The target is a YbaB/EbfC family nucleoid-associated protein from Pseudonocardiaceae.

Here is its sequence: MSDPYQVPDMNALLEEVRAQTEQVQRIQRSVEQLEVKGYSRGNEVVATLRGDGRFTDINIDPDAVRRFPARELGEIVLEAVNNGLTKLGEASRAKFAPVIEAAGAAQQ

And here is our starting nanobody, numbered sequentially along the chain: QLQLVESGGGLVQAGGSLRLSCTASGSLLLIGWFRQGPGKEREFVAVIRALLGFTYYVDSVKGRFTISRDNAKNTLYLQMNSLKSEDTAVYYCAALRSTNPQYWYWGKGTRVTVSS

Structure prediction before any mutation:
Amino acid sequence: MSDPYQVPDMNALLEEVRAQTEQVQRIQRSVEQLEVKGYSRGNEVVATLRGDGRFTDINIDPDAVRRFPARELGEIVLEAVNNGLTKLGEASRAKFAPVIEAAGAAQQ
Amino acid sequence: QLQLVESGGGLVQAGGSLRLSCTASGSLLLIGWFRQGPGKEREFVAVIRALLGFTYYVDSVKGRFTISRDNAKNTLYLQMNSLKSEDTAVYYCAALRSTNPQYWYWGKGTRVTVSS
Repeated sequence: MSDPYQVPDMNALLEEVRAQTEQVQRIQRSVEQLEVKGYSRGNEVVATLRGDGRFTDINIDPDAVRRFPARELGEIVLEAVNNGLTKLGEASRAKFAPVIEAAGAAQQ
Repeated sequence: QLQLVESGGGLVQAGGSLRLSCTASGSLLLIGWFRQGPGKEREFVAVIRALLGFTYYVDSVKGRFTISRDNAKNTLYLQMNSLKSEDTAVYYCAALRSTNPQYWYWGKGTRVTVSS
């Protein structure tokens, strides 16, 4: 069979669907494997969180425990937590940006 | 099967505000808004990641548009403030499912016209 067909190339369409699925799955795995550390301004507290947003550790410098009243220490912990969430958001956006931007173009 | 239904489009004067809504059910990875202006290619406007609600905006709308989601109502919102004539477009709700991310699901669109 040597004659070319005039129909859409089904193999190219299937490869495109497979390629997007694999790209998104790679991104999801990459995000799930993220481990991000958030820091307070003075590095007294380090918060560790995973790509799903679960915090797995809060490390407080023992010197900070001795130096700060509980309320101030709580605010320093919050700095580390929010820094960690900001960093995770930036990393997640960077990983998903290509898929999002391609979606607009692909629907033309 | 994922169904997306937009509402809230209309005619508004420059400088005004409008709020778009989109109902979407199912397990989502990404959901957001795209737009197509007259004679232009479709572009993303704002997307929210279902997990944790991280947001991504095109630069031209940052500070003016806010995307948000009410998970209890399965409803996505786009609050559009300080509207400009260049925001005139058909706005599409679009989503990518978490379990089968093969392609984006698209709504039919809602028209936004910003008059001078």

Every structure and every verdict on binding comes from a computed prediction of the interface, and none is measured.

## Variant 1

We begin with Tyr56→Val in the binder. Predicted affinity worsens sharply. The tyrosine lies against the target's Arg93 and Ile100, and with valine no reliable binding pose emerges. A short, branched side chain probably cannot cover the surface that the ring does.

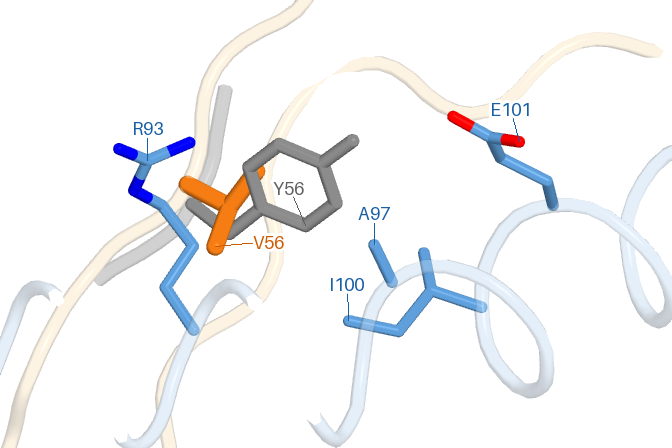
Tyr56→Val, with the old side chain gray, the new one orange, and target residues, including Arg93 and Ile100, blue. Throughout, dashed lines are the polar contacts of just the one model drawn; the discussion ignores those that don't recur across predictions.

## Variant 2

The starting binder is now altered by Phe54→Leu + Ser98→Tyr. Its predicted grip loosens greatly. Phe54 rests on the target's Leu88 and Gly89, while Ser98 grazes its Gln28. The variant cannot be placed with confidence, and either the lost ring or the added bulk could be responsible.

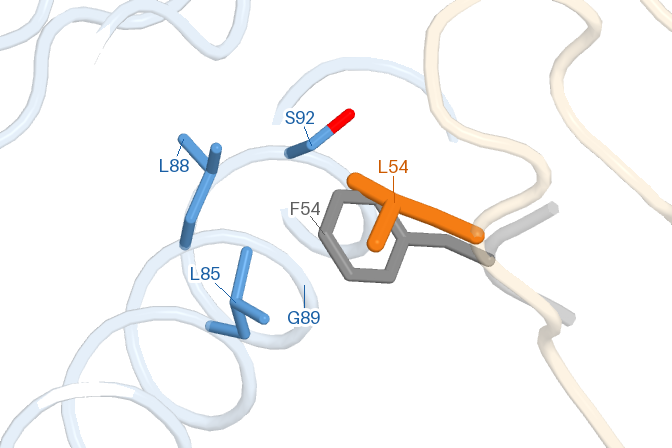
Phe54→Leu beside the target's Leu88 and Gly89.

## Variant 3

For Leu29→Phe + Arg49→Leu, expected affinity is compromised. Phe29 keeps the target's Gln28 and Phe96 and adds Val24. Leu49 still touches the target's Phe96 but trades a hydrogen bond to Ser92 for simple packing. We cannot separate the two effects, and the start remains the running best.

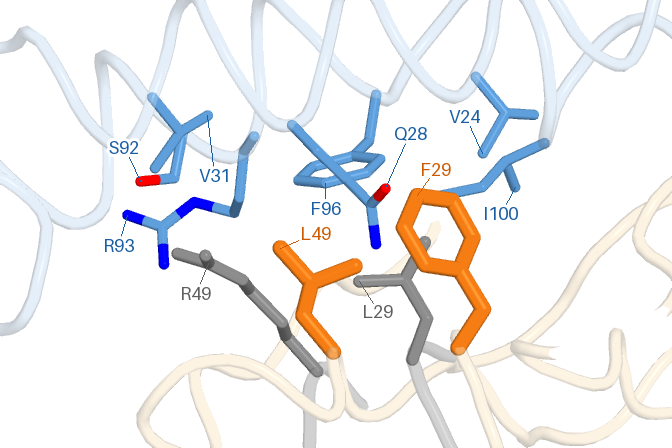
Leu29→Phe + Arg49→Leu among the target's Val24, Gln28, Ser92 and Phe96.

## Variant 4

Next comes Phe54→Tyr. Predicted affinity improves, making this the running best. The ring stays on the target's Leu88 and Gly89, and now hydrogen-bonds to the backbone of Leu85, so the hydroxyl plausibly adds an anchor at no cost in packing. Elsewhere, binder Gln102 gains a hydrogen bond to target Gln28, which may also help.

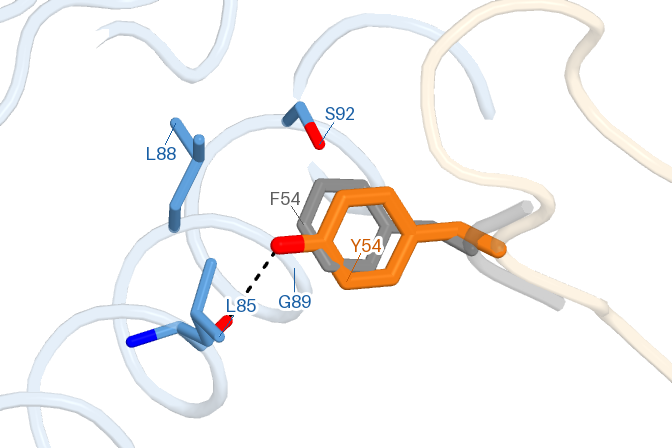
Phe54→Tyr with the target's Leu85, Leu88 and Gly89.

## Variant 5

The binder takes on Arg49→Leu + Tyr54→Phe + Tyr103→Gln. Its modelled grip stays about as it was, so the running best stands. Hydrogen bonds to the target's Ser92 and Leu85 give way to packing, and position 103 keeps target Val17 but leaves Gln20. Binder Leu30 picks up target Phe96, perhaps offsetting those losses.

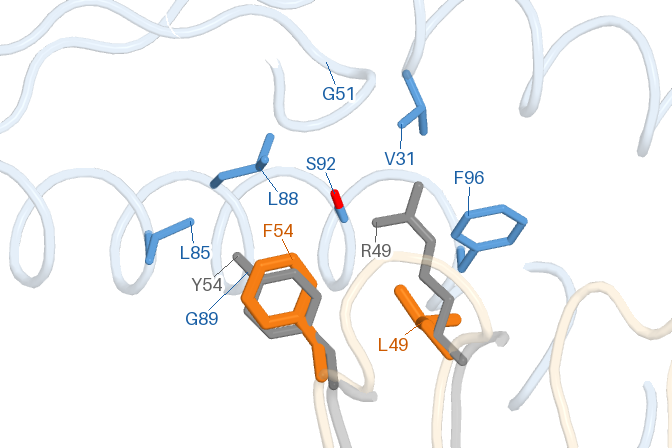
Arg49→Leu + Tyr54→Phe near the target's Leu85, Ser92 and Phe96.

## Variant 6

With Ala50→Leu + Asn100→Pro, computed affinity is improved, and both mutations join the running best. Position 50 has no lasting target contact either way. Asn100 only brushes the target's Thr21 and Gln25, whereas proline settles against both, and binder Ser98 gains a backbone hydrogen bond to target Gln28. Proline may stiffen the loop in a useful shape, though neither mutation is tested alone.

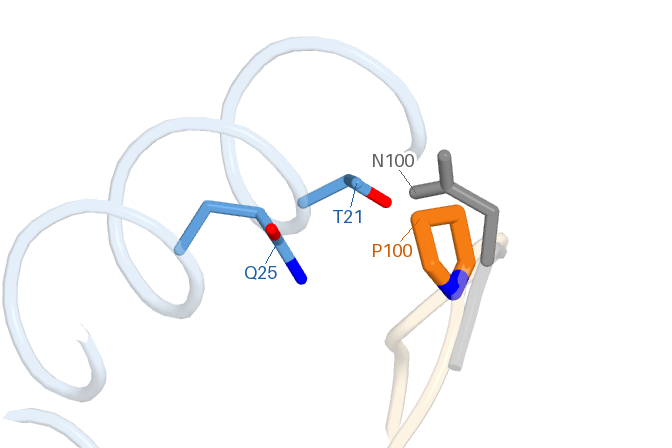
Asn100→Pro facing the target's Thr21 and Gln25.

## Variant 7

Now take Thr99→Ser. Predicted affinity is roughly maintained. Neither side chain steadily engages the target, which may explain the tolerance, although binder Tyr56 slips off target Ile100. The running best keeps its threonine.

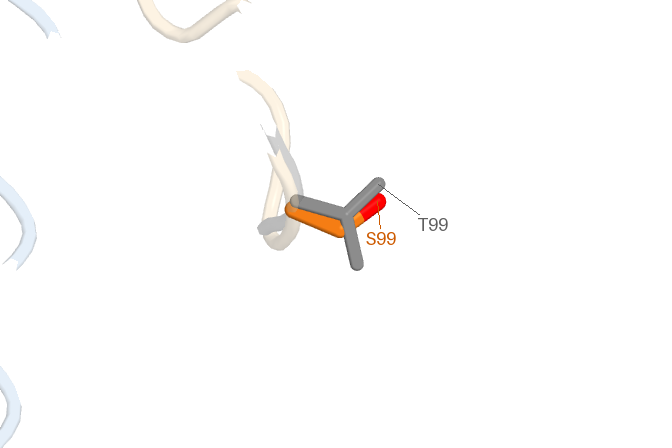
Thr99→Ser, with no target residue near enough to draw.

## Variant 8

The binder is changed by Ile31→Val. Its expected grip is much the same. Position 31 makes no stable target contact before or after, so trimming one carbon seems to matter little. The running best is unchanged.

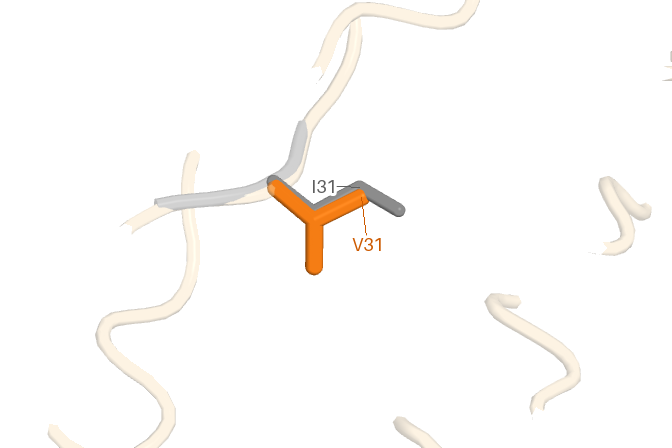
Ile31→Val, with no target residue close enough to appear.

## Variant 9

For Leu51→Pro, predicted affinity is badly compromised. Leu51 merely skims the target's Gly51 and Asp52, yet the variant finds no convincing pose and is set aside. Such light contacts don't explain the drop. Proline's backbone constraint may disturb the loop in this particular sequence.

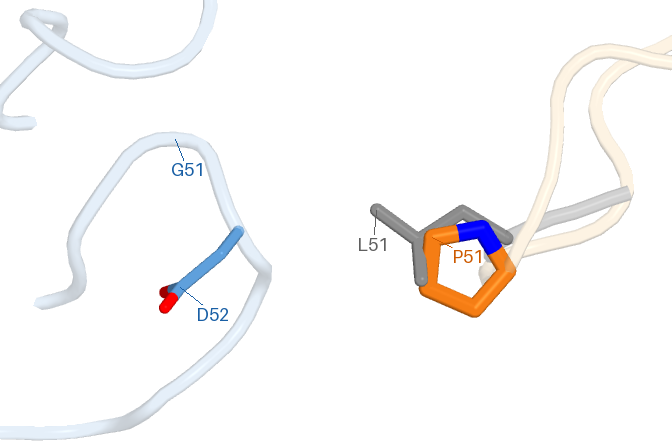
Leu51→Pro next to the target's Gly51 and Asp52.

## Variant 10

We turn to Tyr54→Phe + Thr55→Glu + Pro100→Ala. Modelled affinity worsens greatly, and none is kept. Position 54 loses target Leu85, position 55 loses its backbone hydrogen bond to target Arg93, and position 100 lets go of target Thr21 and Gln25. The binder's Ser98 and Gln102 also lose backbone hydrogen bonds, suggesting that their loop shifts, but no single mutation can be blamed.

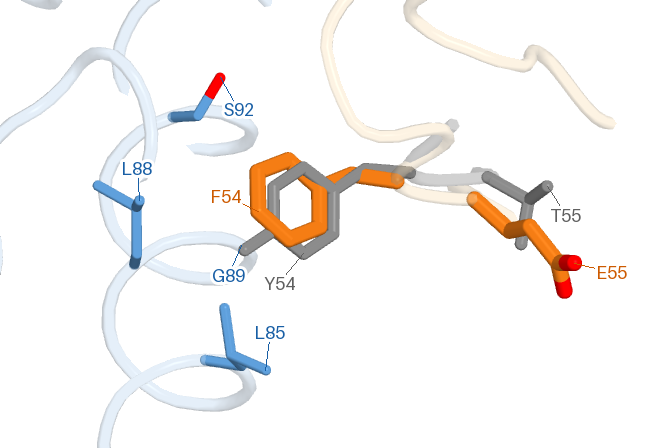
Tyr54→Phe + Thr55→Glu with the target's Leu85, Leu88, Gly89 and Ser92.

## Variant 11

The binder is altered by Ile31→Val + Arg49→Leu + Leu51→Pro. Its predicted grip tightens, and all three enter the running best. By now Arg49 touches only the target's Phe96, whereas leucine fits against Ser92, Arg93 and Phe96. Val31 and Pro51 make no steady target contact. The binder's Leu30, Phe44 and Leu52 gain the target's Phe96, Glu101 and Asp52, respectively, while a contact with target Gln107 and a hydrogen bond to target Val99 disappear.

Leucine may suit this spot once arginine has no hydrogen bond to give up, but the gain belongs to the combination. Notice that the same proline is predicted to be very damaging alone, so its effect appears to depend on its neighbours.

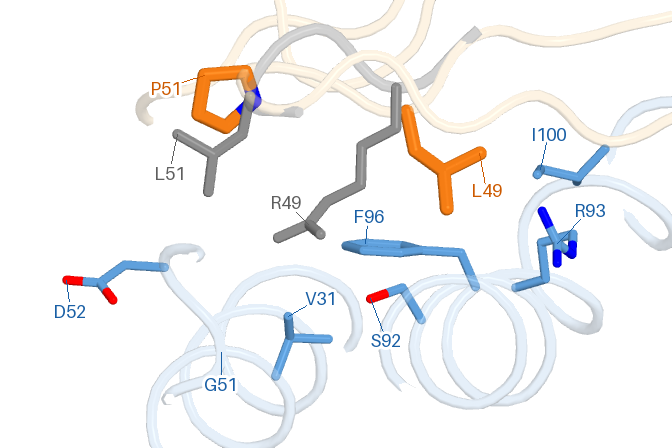
Arg49→Leu + Leu51→Pro among the target's Asp52, Ser92, Arg93 and Phe96.

## Variant 12

With Thr55→Phe + Pro100→Asn + Gln102→Tyr, expected affinity is severely compromised, so the running best stands. Phe55 preserves the backbone hydrogen bond to target Arg93, but Asn100 comes away from target Thr21 and Gln25. Tyr102 leans on the target's Val17 and Thr21, giving up glutamine's hydrogen bonds to Thr21, Gln25 and Gln28. A poorer match to this polar helix face is a likely cause.

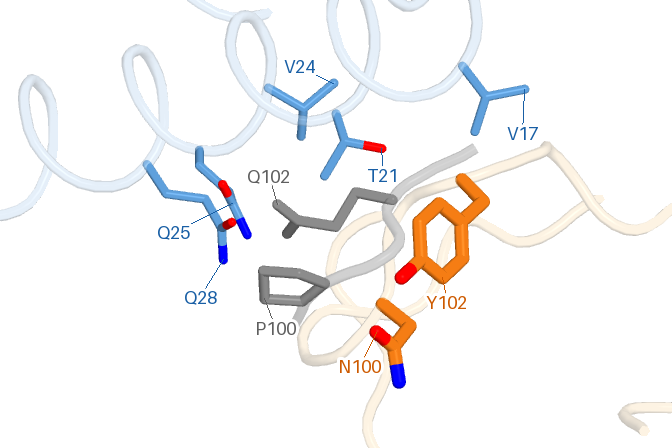
Pro100→Asn + Gln102→Tyr along the target's Val17, Thr21, Gln25 and Gln28.

## Variant 13

Next is Tyr56→Phe. Predicted affinity holds about level, and tyrosine stays in the running best. Phenylalanine retains the target's Arg93 and Ile100 while losing Ala97 and the hydrogen bond to Glu101. Compare that with valine earlier: the ring appears to matter more than the hydroxyl.

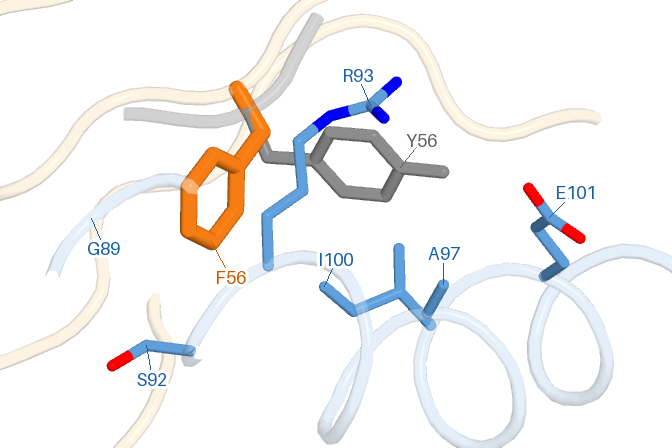
Tyr56→Phe beside the target's Arg93, Ala97, Ile100 and Glu101.

## Variant 14

The binder receives Trp104→Met. Its computed grip loosens sharply, so tryptophan stays. The broad ring covers the target's Val99, Ile100 and Ala103, while methionine hardly reaches the surface. Binder Val47 also loses target Ile100. A thin, flexible chain apparently cannot fill this hydrophobic patch.

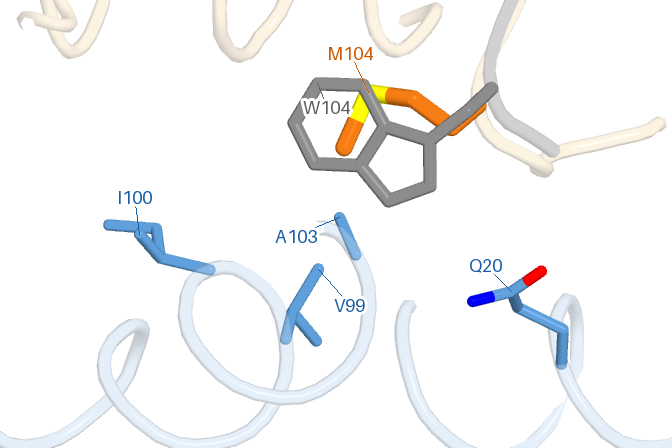
Trp104→Met by the target's Val99, Ile100 and Ala103.

## Variant 15

For Tyr54→Ile, predicted affinity is essentially unaltered, and the running best keeps tyrosine. Isoleucine gives up the target's Leu85 and Leu88, holds Gly89 and reaches Arg93. The hydrogen bond to Leu85 therefore seems dispensable here, perhaps because different packing compensates.

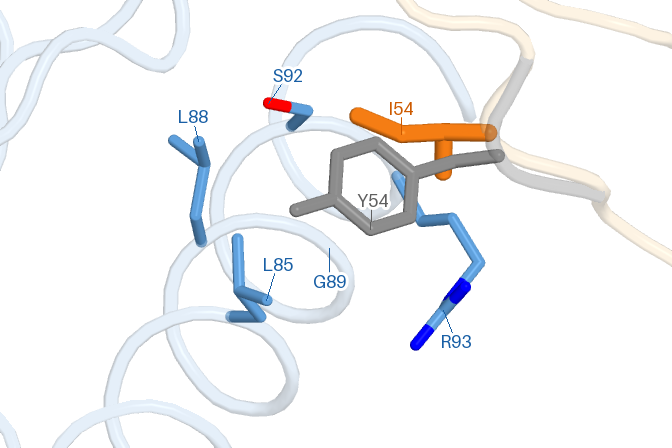
Tyr54→Ile with the target's Leu85, Leu88, Gly89 and Arg93.

## Variant 16

Now consider Leu30→Tyr. Expected affinity worsens dramatically, and leucine stays. It nestles against the target's Phe96 and Ile100, whereas the tyrosine variant has no trustworthy pose. A larger ring with a polar tip probably fits poorly in this greasy space.

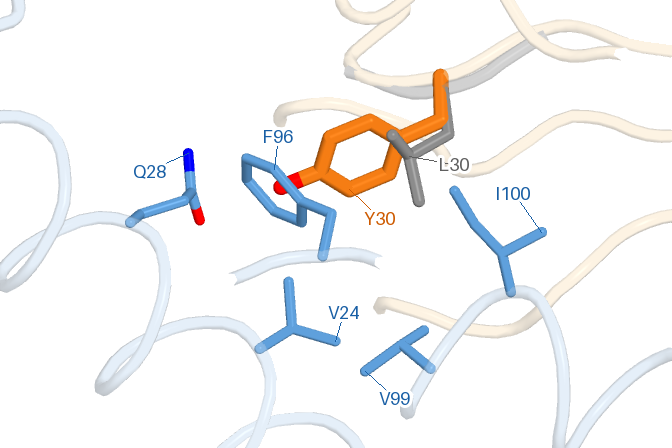
Leu30→Tyr, laid onto the earlier design's pose, near the target's Phe96 and Ile100.

## Variant 17

The binder is changed by Leu96→Gly + Ser98→Asn + Tyr103→Phe. Its predicted grip becomes far looser, and nothing carries forward. The original residues meet the target's Val24, Gln28 and Val17, respectively, and the variant cannot be reliably placed. Glycine removes a hydrophobic side chain and may slacken the loop, though the other mutations could contribute.

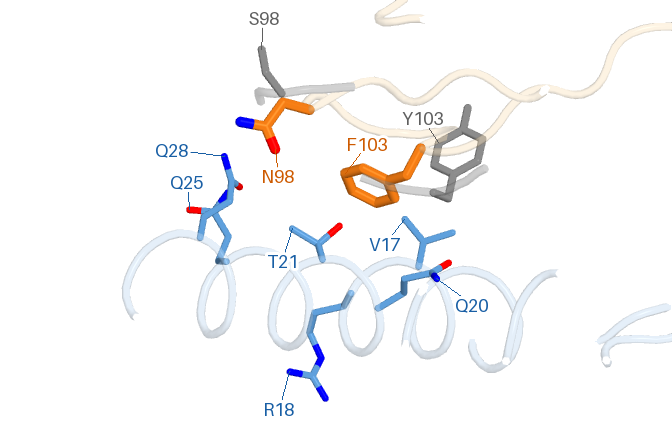
Ser98→Asn + Tyr103→Phe, laid onto the earlier design's pose, near the target's Val17 and Gln28.

## Variant 18

With Leu49→Phe + Thr55→Leu + Gln102→Met, modelled affinity is compromised. Phe49 keeps only the target's Phe96, and Leu55 loses the backbone hydrogen bond to its Arg93. Met102 retains the backbone bond to target Thr21 but cannot reproduce glutamine's hydrogen bonds to Gln25 and Gln28. Any of these losses could matter.

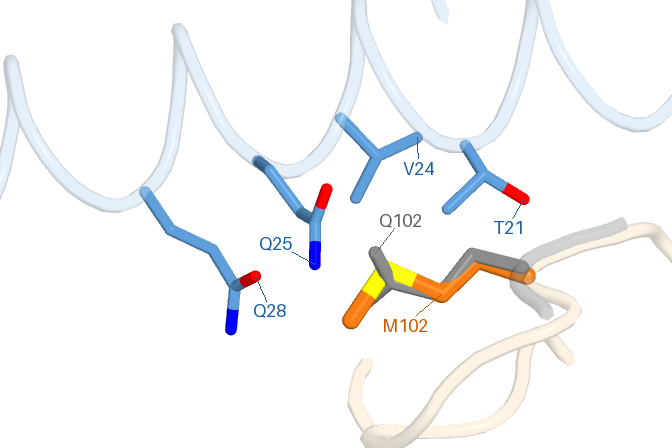
Gln102→Met facing the target's Thr21, Val24, Gln25 and Gln28.

## What the predictions favor

The overall best is variant 11, predicted to bind far better than the start. It carries Ile31→Val + Arg49→Leu + Ala50→Leu + Leu51→Pro + Phe54→Tyr + Asn100→Pro.

Here is its sequence: QLQLVESGGGLVQAGGSLRLSCTASGSLLLVGWFRQGPGKEREFVAVILLPLGYTYYVDSVKGRFTISRDNAKNTLYLQMNSLKSEDTAVYYCAALRSTPPQYWYWGKGTRVTVSS

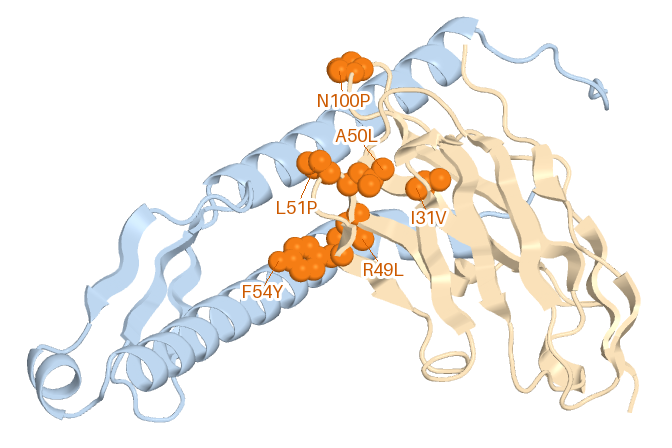
The whole final complex, with the target pale blue, the binder pale orange, and side chains that differ from the start as orange spheres.

So what does this target want? The predictions favor close hydrophobic cover over its helix from Phe96 to Ala103, supplied by the binder's Leu30, Trp104 and an aromatic ring at 56. Further along that helix, they favor tyrosine at binder position 54, with isoleucine about as good, and leucine at 49 in the company of Val31 and Pro51.

Against the target's other helix, from Val17 to Gln28, they favor a binder loop that mixes packing with hydrogen bonds: leucine at 96, a small serine at 98, proline at 100 and glutamine at 102. That evidence comes from combined mutations, so treat the loop as a unit.

Avoid shrinking the binder's rings at 56 and 104, putting tyrosine at 30, or adding Pro51 alone. Be wary, too, of changes that cost the backbone hydrogen bond at 55 or the polar contacts at 102, since variants that lose them are predicted to bind more weakly.